# Side-chain variants of a minibinder against a SUKH-4 immunity protein

A histidine one residue from the end of the target chain is a landmark of the binding site considered here. The site also includes a nonpolar patch, built from phenylalanine, alanine, glycine and leucine, and many glutamates and aspartates. The target is a SUKH-4 immunity protein from an Actinomycetes toxin-antitoxin system, and the binder is a helical miniprotein of 93 residues. All structures and binding outcomes below are computational predictions, and none comes from an assay.

Target sequence: MLFDITRSELADIFGESRLTTLPATAFPPSAADTEGARLLRTVGVPADTLWLRELDEERGTLPLVQDVVDVEEFEDASPDAGEWPVIGWLLNAHLALDPRSGKVYAFDADEETAQALHTDVSSLIQVTLRFQRLLEEFTFSSSSSSSSSDDSDEEADFERLERETERIRQETSSVDPLPFQDDETAWTVISEEIAAGQRFEGDSPGGRALHG

Starting binder sequence: MSEEARELIELVREKLAEFGALFAELLAAGGDDEEAADALYRRFQKFSKRILKGVRALDDPEDKKAVQRELFRQFNKHFPGENYEYRRKVQKR

Backbone model:
């Protein structure tokens, strides 16, 4: 695995009650013995993460790519991609685990593209962890609505936020080249949105400080 | 600052004001037209990608930061309070 992710690490950041796992019966036989499936069973993911909408404990089994897109419309998809389990989604794309390679692919039905987004599930969890933590913990020194005399504080806040998103991009790319491989990946788009002050929860320190 | 960076900054100023007003109109109409909101958000994403490509084409790192800083400033200016929350919910869908 590219990243050494543990349940205790996620629990320290998000709290044990926010972590969910998938049961072993959720995975098709082709994927059940993969390291990615093991991570989703044993480490889990935070509830209300950027991509967790397809990982729901109430479901009996994960949908397959063929259940959520018309695979024949995807010229760049592997011949067996229809059988891959869908483990989540991000922006407009379904995220699927390729059991043979261990990679996570993004299937965008609107663009009809299938792109390798992560080398493995540990990379997906790591990037999610880094951005979710940034969104929940980043603090702004000023409110845009209340500080007409503190333009330097706003510039400093922007520079700190931009540095944090760039740091995530650089540190991720040094281990997994896929999440930020080009200007149009889901993570490149999300990183830019966060750097622009988007995606902060309204009741988070950042959301209240920016938009009050 | 280069002419290219100045042009991007002016585009950011114009477009963020436009998008802020358009999202505010959808919210004022009830905020429940999901098809219109999704279409508007896709237009916003396309604009954001255009700015990102323009910034990456700039030669001077200080020009790149100036454009990104203006994007941050204009977004905060034109998406206050409830308008920010509405657009964020559309974005996360």
């Amino acid at each position: 695995m590219l990243f050494d992710i543990t349940r205790s690490e996620l629990a320290d950041i998000f709290g044990e009650s926010r972590l969910t796992t998938l049961p072993a019966t959720a995975f098709p036989p082709s994927a059940a013995d993969t390291e990615g499936a093991r991570l989703l069973r044993t480490v889990g993911v935070p509830a209300d993460t950027l991509w967790l909408r397809e990982l729901d404990e109430e479901r009996g089994t994960l949908p397959l790519v063929q259940d959520v897109v018309d695979v024949e419309e995807f010229e760049d998809a592997s011949p067996d991609a229809g059988e891959w389990p869908v483990i989540g989604w991000l922006l407009n794309a379904h995220l699927a685990l390729d059991p043979r390679s261990g990679k996570v692919y993004a299937f965008d039905a609107d663009e009809e593209t299938a792109q390798a987004l992560h080398t493995d599930v540990s990379s997906l969890i790591q990037v999610t962890l880094r951005f979710q933590r940034l969104l929940e913990e980043f603090t702004f020194s000023s409110s845009s609505s209340s500080s007409s005399s503190d333009d330097s504080d706003e510039e400093a806040d922007f520079e700190r936020l931009e540095r944090e998103t760039e740091r995530i991009r650089q540190e991720t790319s040094s281990v997994d080249p896929l999440p930020f491989q080009d200007d149009e990946t889901a993570w490149t788009v999300i990183s830019e949105e966060i750097a622009a002050g988007q995606r902060f929860e309204g009741d988070s320190p950042g959301g209240r400080a920016l938009h009050g | 600052m280069s002419e290219e960076a100045r042009e991007l900054i002016e585009l950011v100023r114009e477009k963020l004001a436009e998008f802020g007003a358009l999202f505010a109109e959808l919210l004022a109409a009830g905020g429940d037209d999901e098809e219109a909101a999704d279409a508007l958000y896709r237009r916003f994403q396309k604009f954001s990608k255009r700015i990102l490509k323009g910034v990456r084409a700039l030669d001077d790192p200080e020009d790149k930061k100036a454009v990104q800083r203006e994007l941050f400033r204009q977004f905060n200016k034109h998406f206050p309070g409830e308008n920010y929350e509405y657009r964020r919910k559309v974005q996360k869908r």

In the starting model, that histidine, His211, meets binder residues Phe75, Phe79, Gly81 and Tyr84. The binder's third helix lays Phe72 on the nonpolar patch, while basic residues of its second, third and fourth helices pair with target carboxylates. Each step mutates the incumbent, the best design so far, and is judged against it.

## Arginine 88 to phenylalanine

With arginine 88 to phenylalanine, predicted binding comes out about equal to the incumbent's. Arg88, in the binder's fourth helix, forms a salt bridge with target Glu201. The phenylalanine gives up that pairing but lies against target Arg199, Phe200 and Glu201, so broader packing may offset the lost charge interaction. The starting design remains the incumbent.

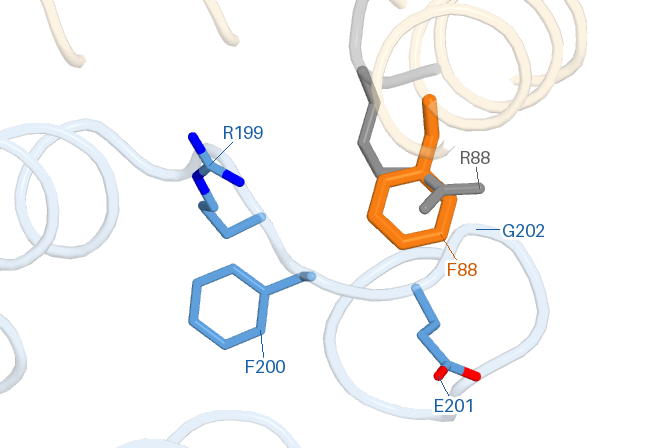
Arginine 88 to phenylalanine, with the old side chain in gray, the new one in orange and target Arg199, Phe200, Glu201 and Gly202 in blue. These views use one predicted model apiece and draw its polar contacts as dashes; the discussion ignores those that don't recur across predictions.

## Lysine 65 to methionine and arginine 88 to aspartate

When lysine 65 to methionine and arginine 88 to aspartate are modelled together, the complex is destabilized. Lys65, in the binder's third helix, only grazes target Phe158 and Glu162, whereas Arg88 pairs with target Glu201. The variant cannot be placed reliably, so its contacts are unknown. Removing two positive charges and adding a negative one plausibly suits this acidic surface poorly, but the mutations cannot be judged separately. Neither is kept.

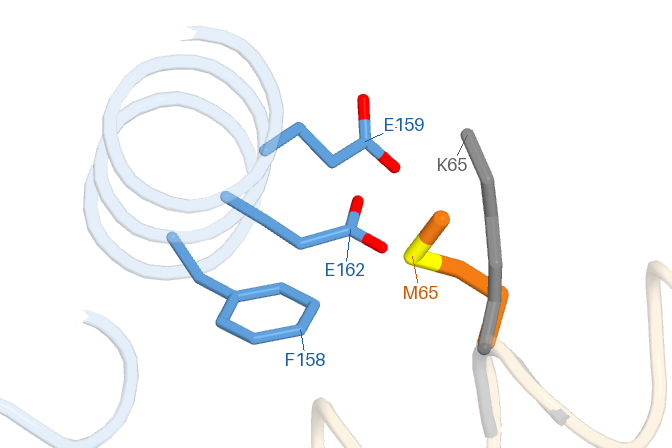
Lysine 65 to methionine, laid onto the earlier design's pose beside target Phe158, Glu159 and Glu162.

## Arginine 93 to isoleucine

With arginine 93 to isoleucine, the predicted affinity for the target falls sharply. Arg93 ends the binder chain and has no persistent partner on the target, and the variant yields no dependable binding geometry. The contacts do not explain this loss. The arginine stays.

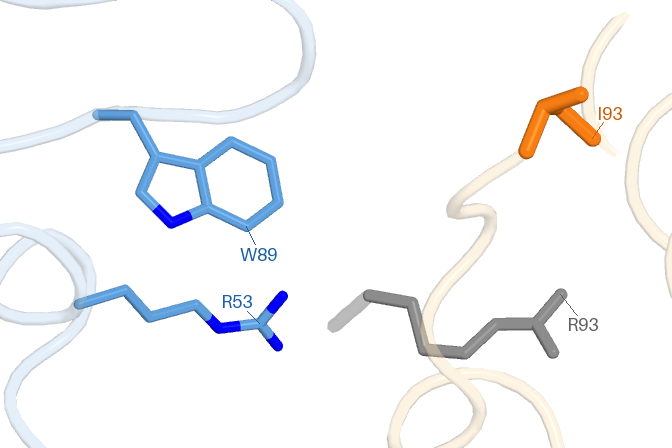
Arginine 93 to isoleucine, overlaid on the earlier design's pose with target Arg53 and Trp89.

## Arginine 87 to phenylalanine

For arginine 87 to phenylalanine, the predicted consequence is that binding improves greatly. Arg87, in the binder's fourth helix, scarcely reaches target Gln198 and Arg199. The phenylalanine rests against Gln198, and elsewhere binder Arg73 gains packing against target Glu154. A flat ring can cover a glutamine side chain with less loss of flexibility than an arginine, and removing a positive charge near target Arg199 may also help. This variant becomes the incumbent.

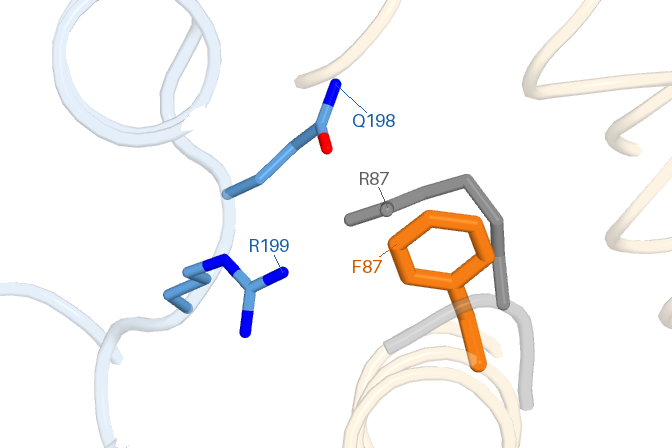
Arginine 87 to phenylalanine, with target Gln198 and Arg199.

## Leucine 71 to phenylalanine and arginine 88 to phenylalanine

In the variant combining leucine 71 to phenylalanine with arginine 88 to phenylalanine, predicted recognition of the target is much poorer. In the incumbent, Leu71 of the third helix sits against target Ala196, and Arg88 pairs with target Glu201. No trustworthy pose emerges for the variant. Binder Phe88 is tolerated in the starting design, but here it accompanies Phe71 and Phe87, so that tolerance need not transfer. Both mutations are dropped.

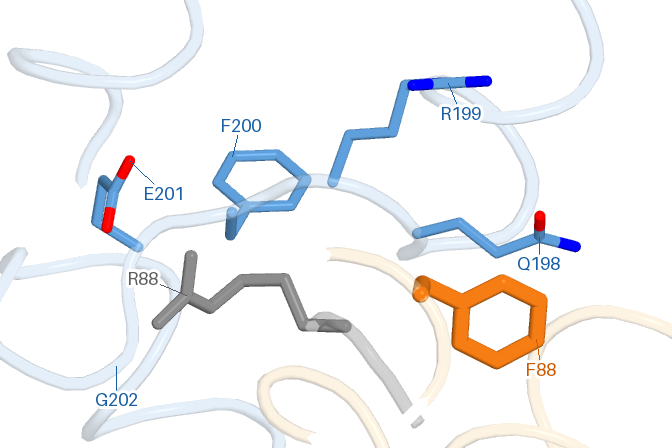
Arginine 88 to phenylalanine, laid onto the earlier design's pose beside target Gln198 through Gly202.

## Leucine 71 to phenylalanine

Predicted binding strength for leucine 71 to phenylalanine alone seems lower than for the incumbent. The ring touches target Ala196 as the leucine does and gains no new partner, so its extra bulk may simply fit less well. The loss is smaller than in the preceding step, suggesting that binder Phe88 adds a cost in that combination. Leu71 is retained.

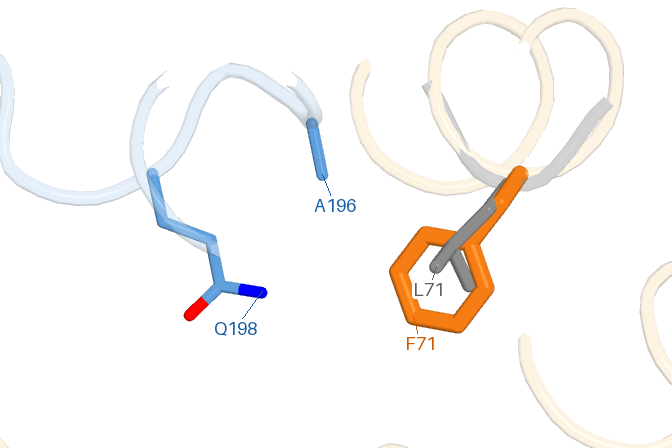
Leucine 71 to phenylalanine, with target Ala196 and Gln198.

## Phenylalanine 72 to isoleucine and glutamine 91 to phenylalanine

With phenylalanine 72 to isoleucine and glutamine 91 to phenylalanine, predicted binding comes out far weaker than for the incumbent. Binder Phe72 nestles among target Phe140, Glu154, Phe158, Leu161, Ala196, Gly197 and Leu210, of which isoleucine reaches only Phe158. In the binder's fourth helix, Phe91 preserves the glutamine's packing against target Arg199 but loses its hydrogen bond to Gln198.

The binder also shifts. It gains contacts with target Glu184 and Glu193, but its Arg42, Phe44 and Arg56 lose interactions with target Asp110, Gln198 and Asp183, respectively. Underfilling the nonpolar patch is a likely cause, although neither mutation is isolated. The incumbent stands.

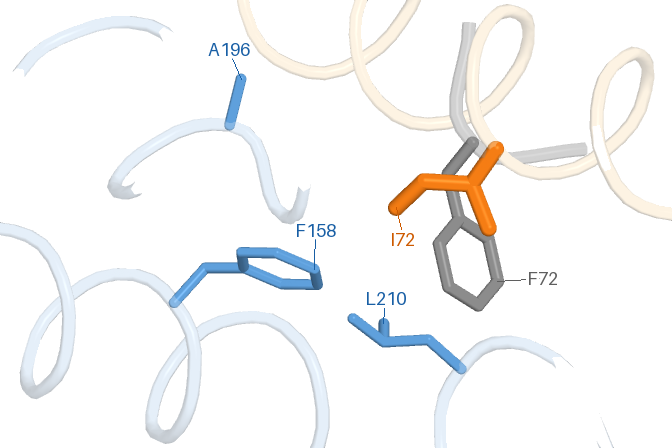
Phenylalanine 72 to isoleucine, with the old binder laid onto the new pose near target Phe158, Ala196 and Leu210.

## Phenylalanine 79 to asparagine

When phenylalanine 79 to asparagine is modelled, the complex is strongly destabilized. Phe79, in the loop between the binder's third and fourth helices, hydrogen-bonds through its backbone to target His211. The variant has no well-defined placement. Since asparagine offers the same backbone groups, that bond alone does not explain the result; the ring may instead help shape the loop. Phe79 stays.

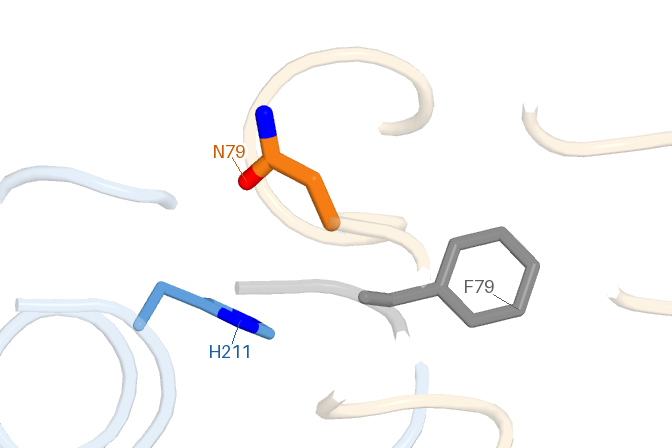
Phenylalanine 79 to asparagine, with target His211.

## Tyrosine 84 to glycine

With tyrosine 84 to glycine, the computed affinity falls steeply. Tyr84, in the binder's fourth helix, hydrogen-bonds to the backbone of target Arg199 and Phe200 while leaning on Phe200 and His211. Glycine holds no lasting contact. The binder moves, and its Arg42, Phe44 and Gln68 lose their interactions with target Asp110, Gln198 and Phe158. The tyrosine therefore appears to anchor the pose, though glycine may also loosen the helix. The mutation is discarded.

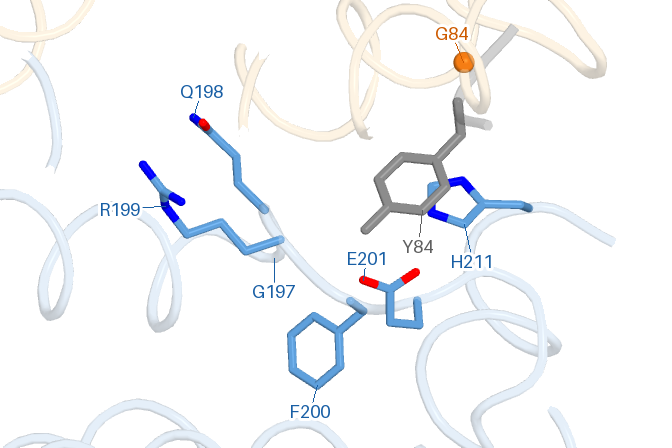
Tyrosine 84 to glycine, with target Gly197 through Glu201 and His211.

## Asparagine 76 to serine and phenylalanine 87 to leucine

For asparagine 76 to serine together with phenylalanine 87 to leucine, the prediction is that binding worsens. Asn76, in the binder's third helix, packs against target Leu210, whereas serine hydrogen-bonds to that residue's backbone. Binder Leu87 does not maintain the ring's contact with target Gln198, and binder Gln91 loses its hydrogen bond to the same glutamine. The losses around Gln198 may outweigh the new bond, but the serine could also contribute to the decline. Neither mutation is carried forward.

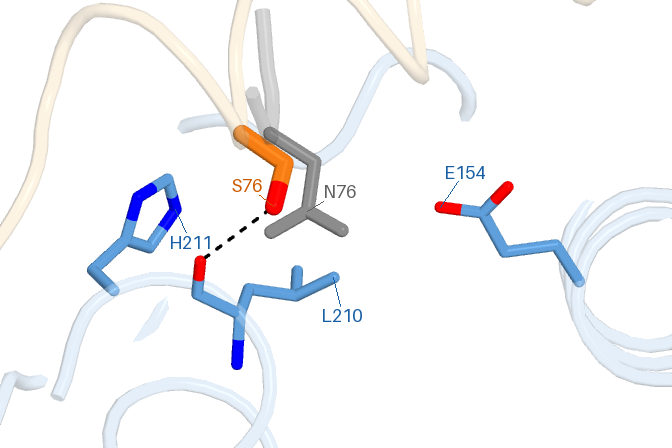
Asparagine 76 to serine, with target Glu154, Leu210 and His211.

## Phenylalanine 87 to asparagine

In the phenylalanine 87 to asparagine variant, modelled recognition of the target is far poorer. The short polar side chain leaves target Gln198 without the ring's packing. Binder Gln91 again loses its bond to Gln198, and binder Arg42 its salt bridge with target Asp110. Arginine, leucine and asparagine all fail to reproduce the phenylalanine's contact, which suggests that this position needs a broad, flat surface. Phe87 is retained.

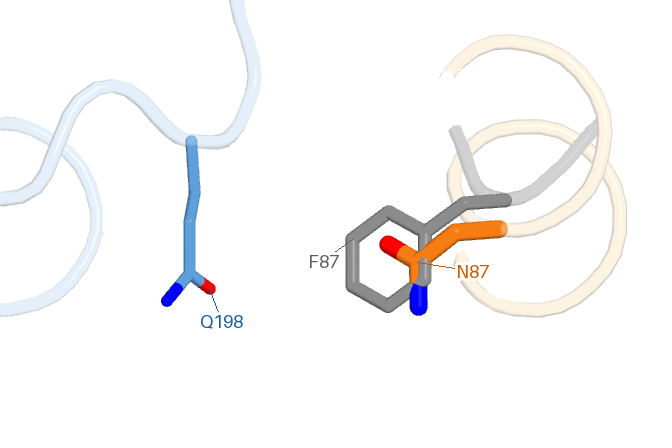
Phenylalanine 87 to asparagine, with target Gln198.

## Arginine 69 to aspartate

Computed binding strength for the arginine 69 to aspartate variant seems much lower than for the incumbent. Arg69, in the binder's third helix, lies along target Glu155 and Phe158 and forms a salt bridge with the glutamate. Aspartate still touches Phe158 but puts a negative charge near Glu155, and binder Phe72 loses contact with target Glu154. Turning attraction into repulsion probably accounts for the loss, and the arginine is kept.

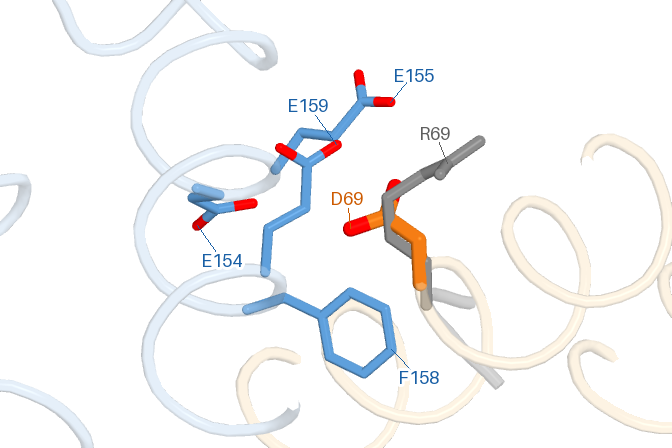
Arginine 69 to aspartate, with target Glu154, Glu155, Phe158 and Glu159.

## Glutamine 68 to lysine and asparagine 76 to lysine

With glutamine 68 to lysine and asparagine 76 to lysine, predicted binding comes out stronger than for the incumbent. Both positions lie in the binder's third helix and keep their packing, against target Phe158 and Leu210 respectively. Lys68 adds a salt bridge with target Glu162, and Lys76 adds one with target Glu154. Lysine seems suited to the rim of the patch, where its hydrocarbon stem can cover nonpolar surface while its amine reaches a carboxylate. The share of each mutation is unknown, and both pass into the new incumbent.

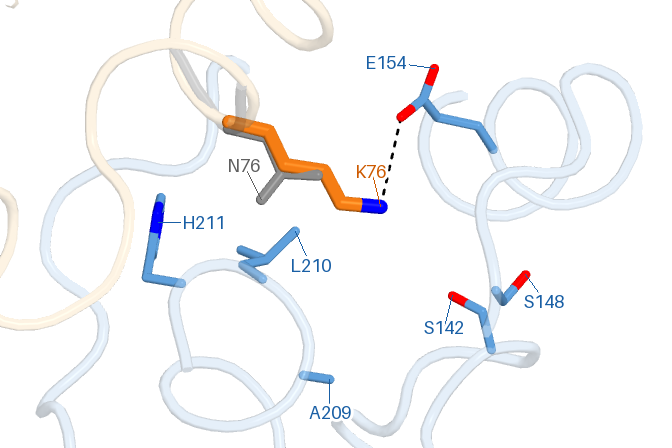
Asparagine 76 to lysine, with target residues including Ser142, Glu154, Leu210 and His211.

## Arginine 42 to alanine and lysine 76 to tyrosine

When arginine 42 to alanine and lysine 76 to tyrosine are modelled together, the complex is greatly destabilized. Arg42, in the binder's second helix, pairs with target Asp110, whereas alanine finds no steady partner. Binder Tyr76 still touches target Leu210 but lacks the lysine's salt bridge with Glu154, and binder Phe87 comes away from target Gln198. The lost charge pairs are a plausible cause, though their effects cannot be separated. The incumbent is unchanged.

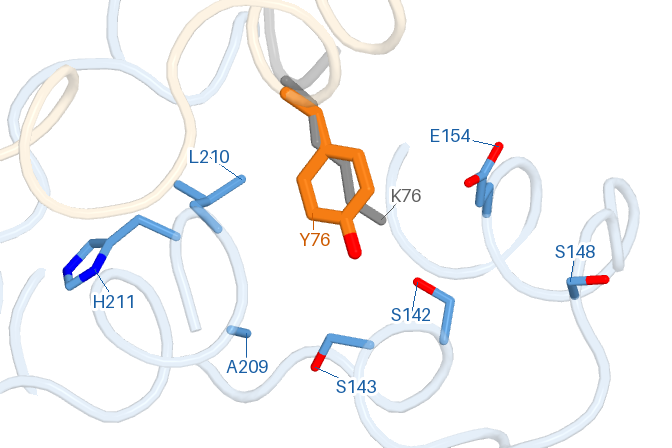
Lysine 76 to tyrosine, with target residues including Ser142, Glu154, Leu210 and His211.

## Leucine 52 to arginine

With leucine 52 to arginine, the predicted affinity stays about where it is. Leu52, in the binder's second helix, rests against target Glu192. Arginine keeps that contact, reaches target Val189 and forms salt bridges with Glu184 and Glu192. However, binder Tyr84 loses its hydrogen bond to the backbone of target Arg199, and binder Phe87 and Gln91 lose their hold on target Gln198. Gains on one helix appear to be cancelled by losses on another, and the mutation is not adopted.

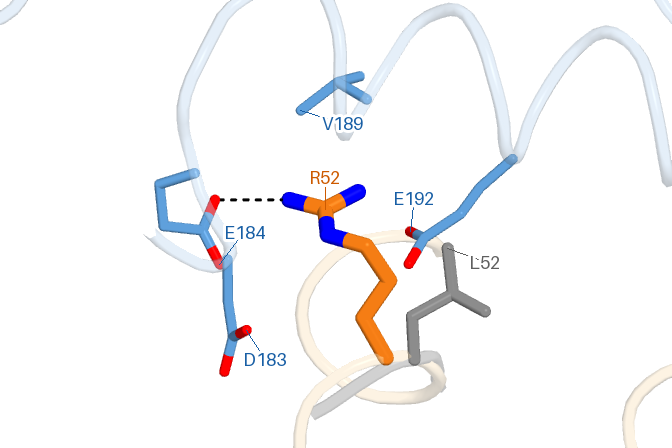
Leucine 52 to arginine, with target Asp183, Glu184, Val189 and Glu192.

## The resulting design

The best design of the series carries arginine 87 to phenylalanine, glutamine 68 to lysine and asparagine 76 to lysine. It is predicted to bind far better than the starting design, and its interface is modelled with confidence.

Final binder sequence: MSEEARELIELVREKLAEFGALFAELLAAGGDDEEAADALYRRFQKFSKRILKGVRALDDPEDKKAVKRELFRQFKKHFPGENYEYFRKVQKR

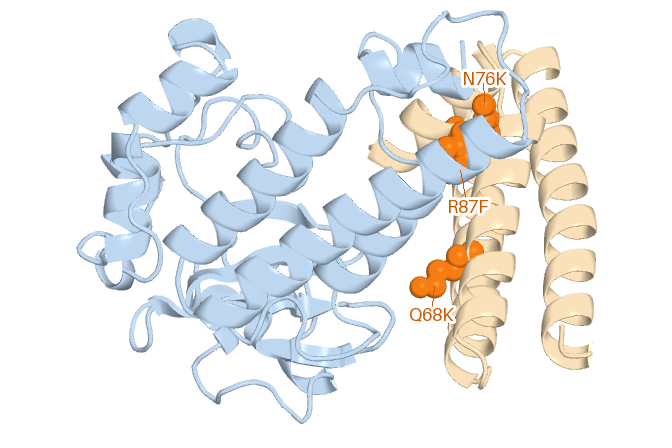
The whole final complex, with the target in pale blue, the binder in pale orange and the side chains that differ from the start as orange spheres.

## What the target asks of a binder

The predictions favor aromatic anchors surrounded by positive charge. On the binder, they favor a phenylalanine at 87 to cover target Gln198, a tyrosine at 84 to engage the target backbone and His211, and a phenylalanine at 79 in the loop beside that histidine. Binder Phe72, which fills the nonpolar patch, and Gln91, which bonds to target Gln198, also appear worth keeping, although they are varied only together. At binder position 71, leucine is preferred to phenylalanine.

Around these anchors, the models favor long basic side chains at binder positions 42, 68, 69 and 76, facing target Asp110, Glu162, Glu155 and Glu154 respectively, with only position 69 varied alone. They also favor the binder's terminal Arg93, for reasons the contacts do not reveal. They disfavor acidic residues opposite the target's glutamates and smaller replacements for the aromatic anchors. Extra salt bridges, as at binder position 52, bring no clear predicted gain when the fourth helix loses contacts with target Gln198 and Arg199 in exchange.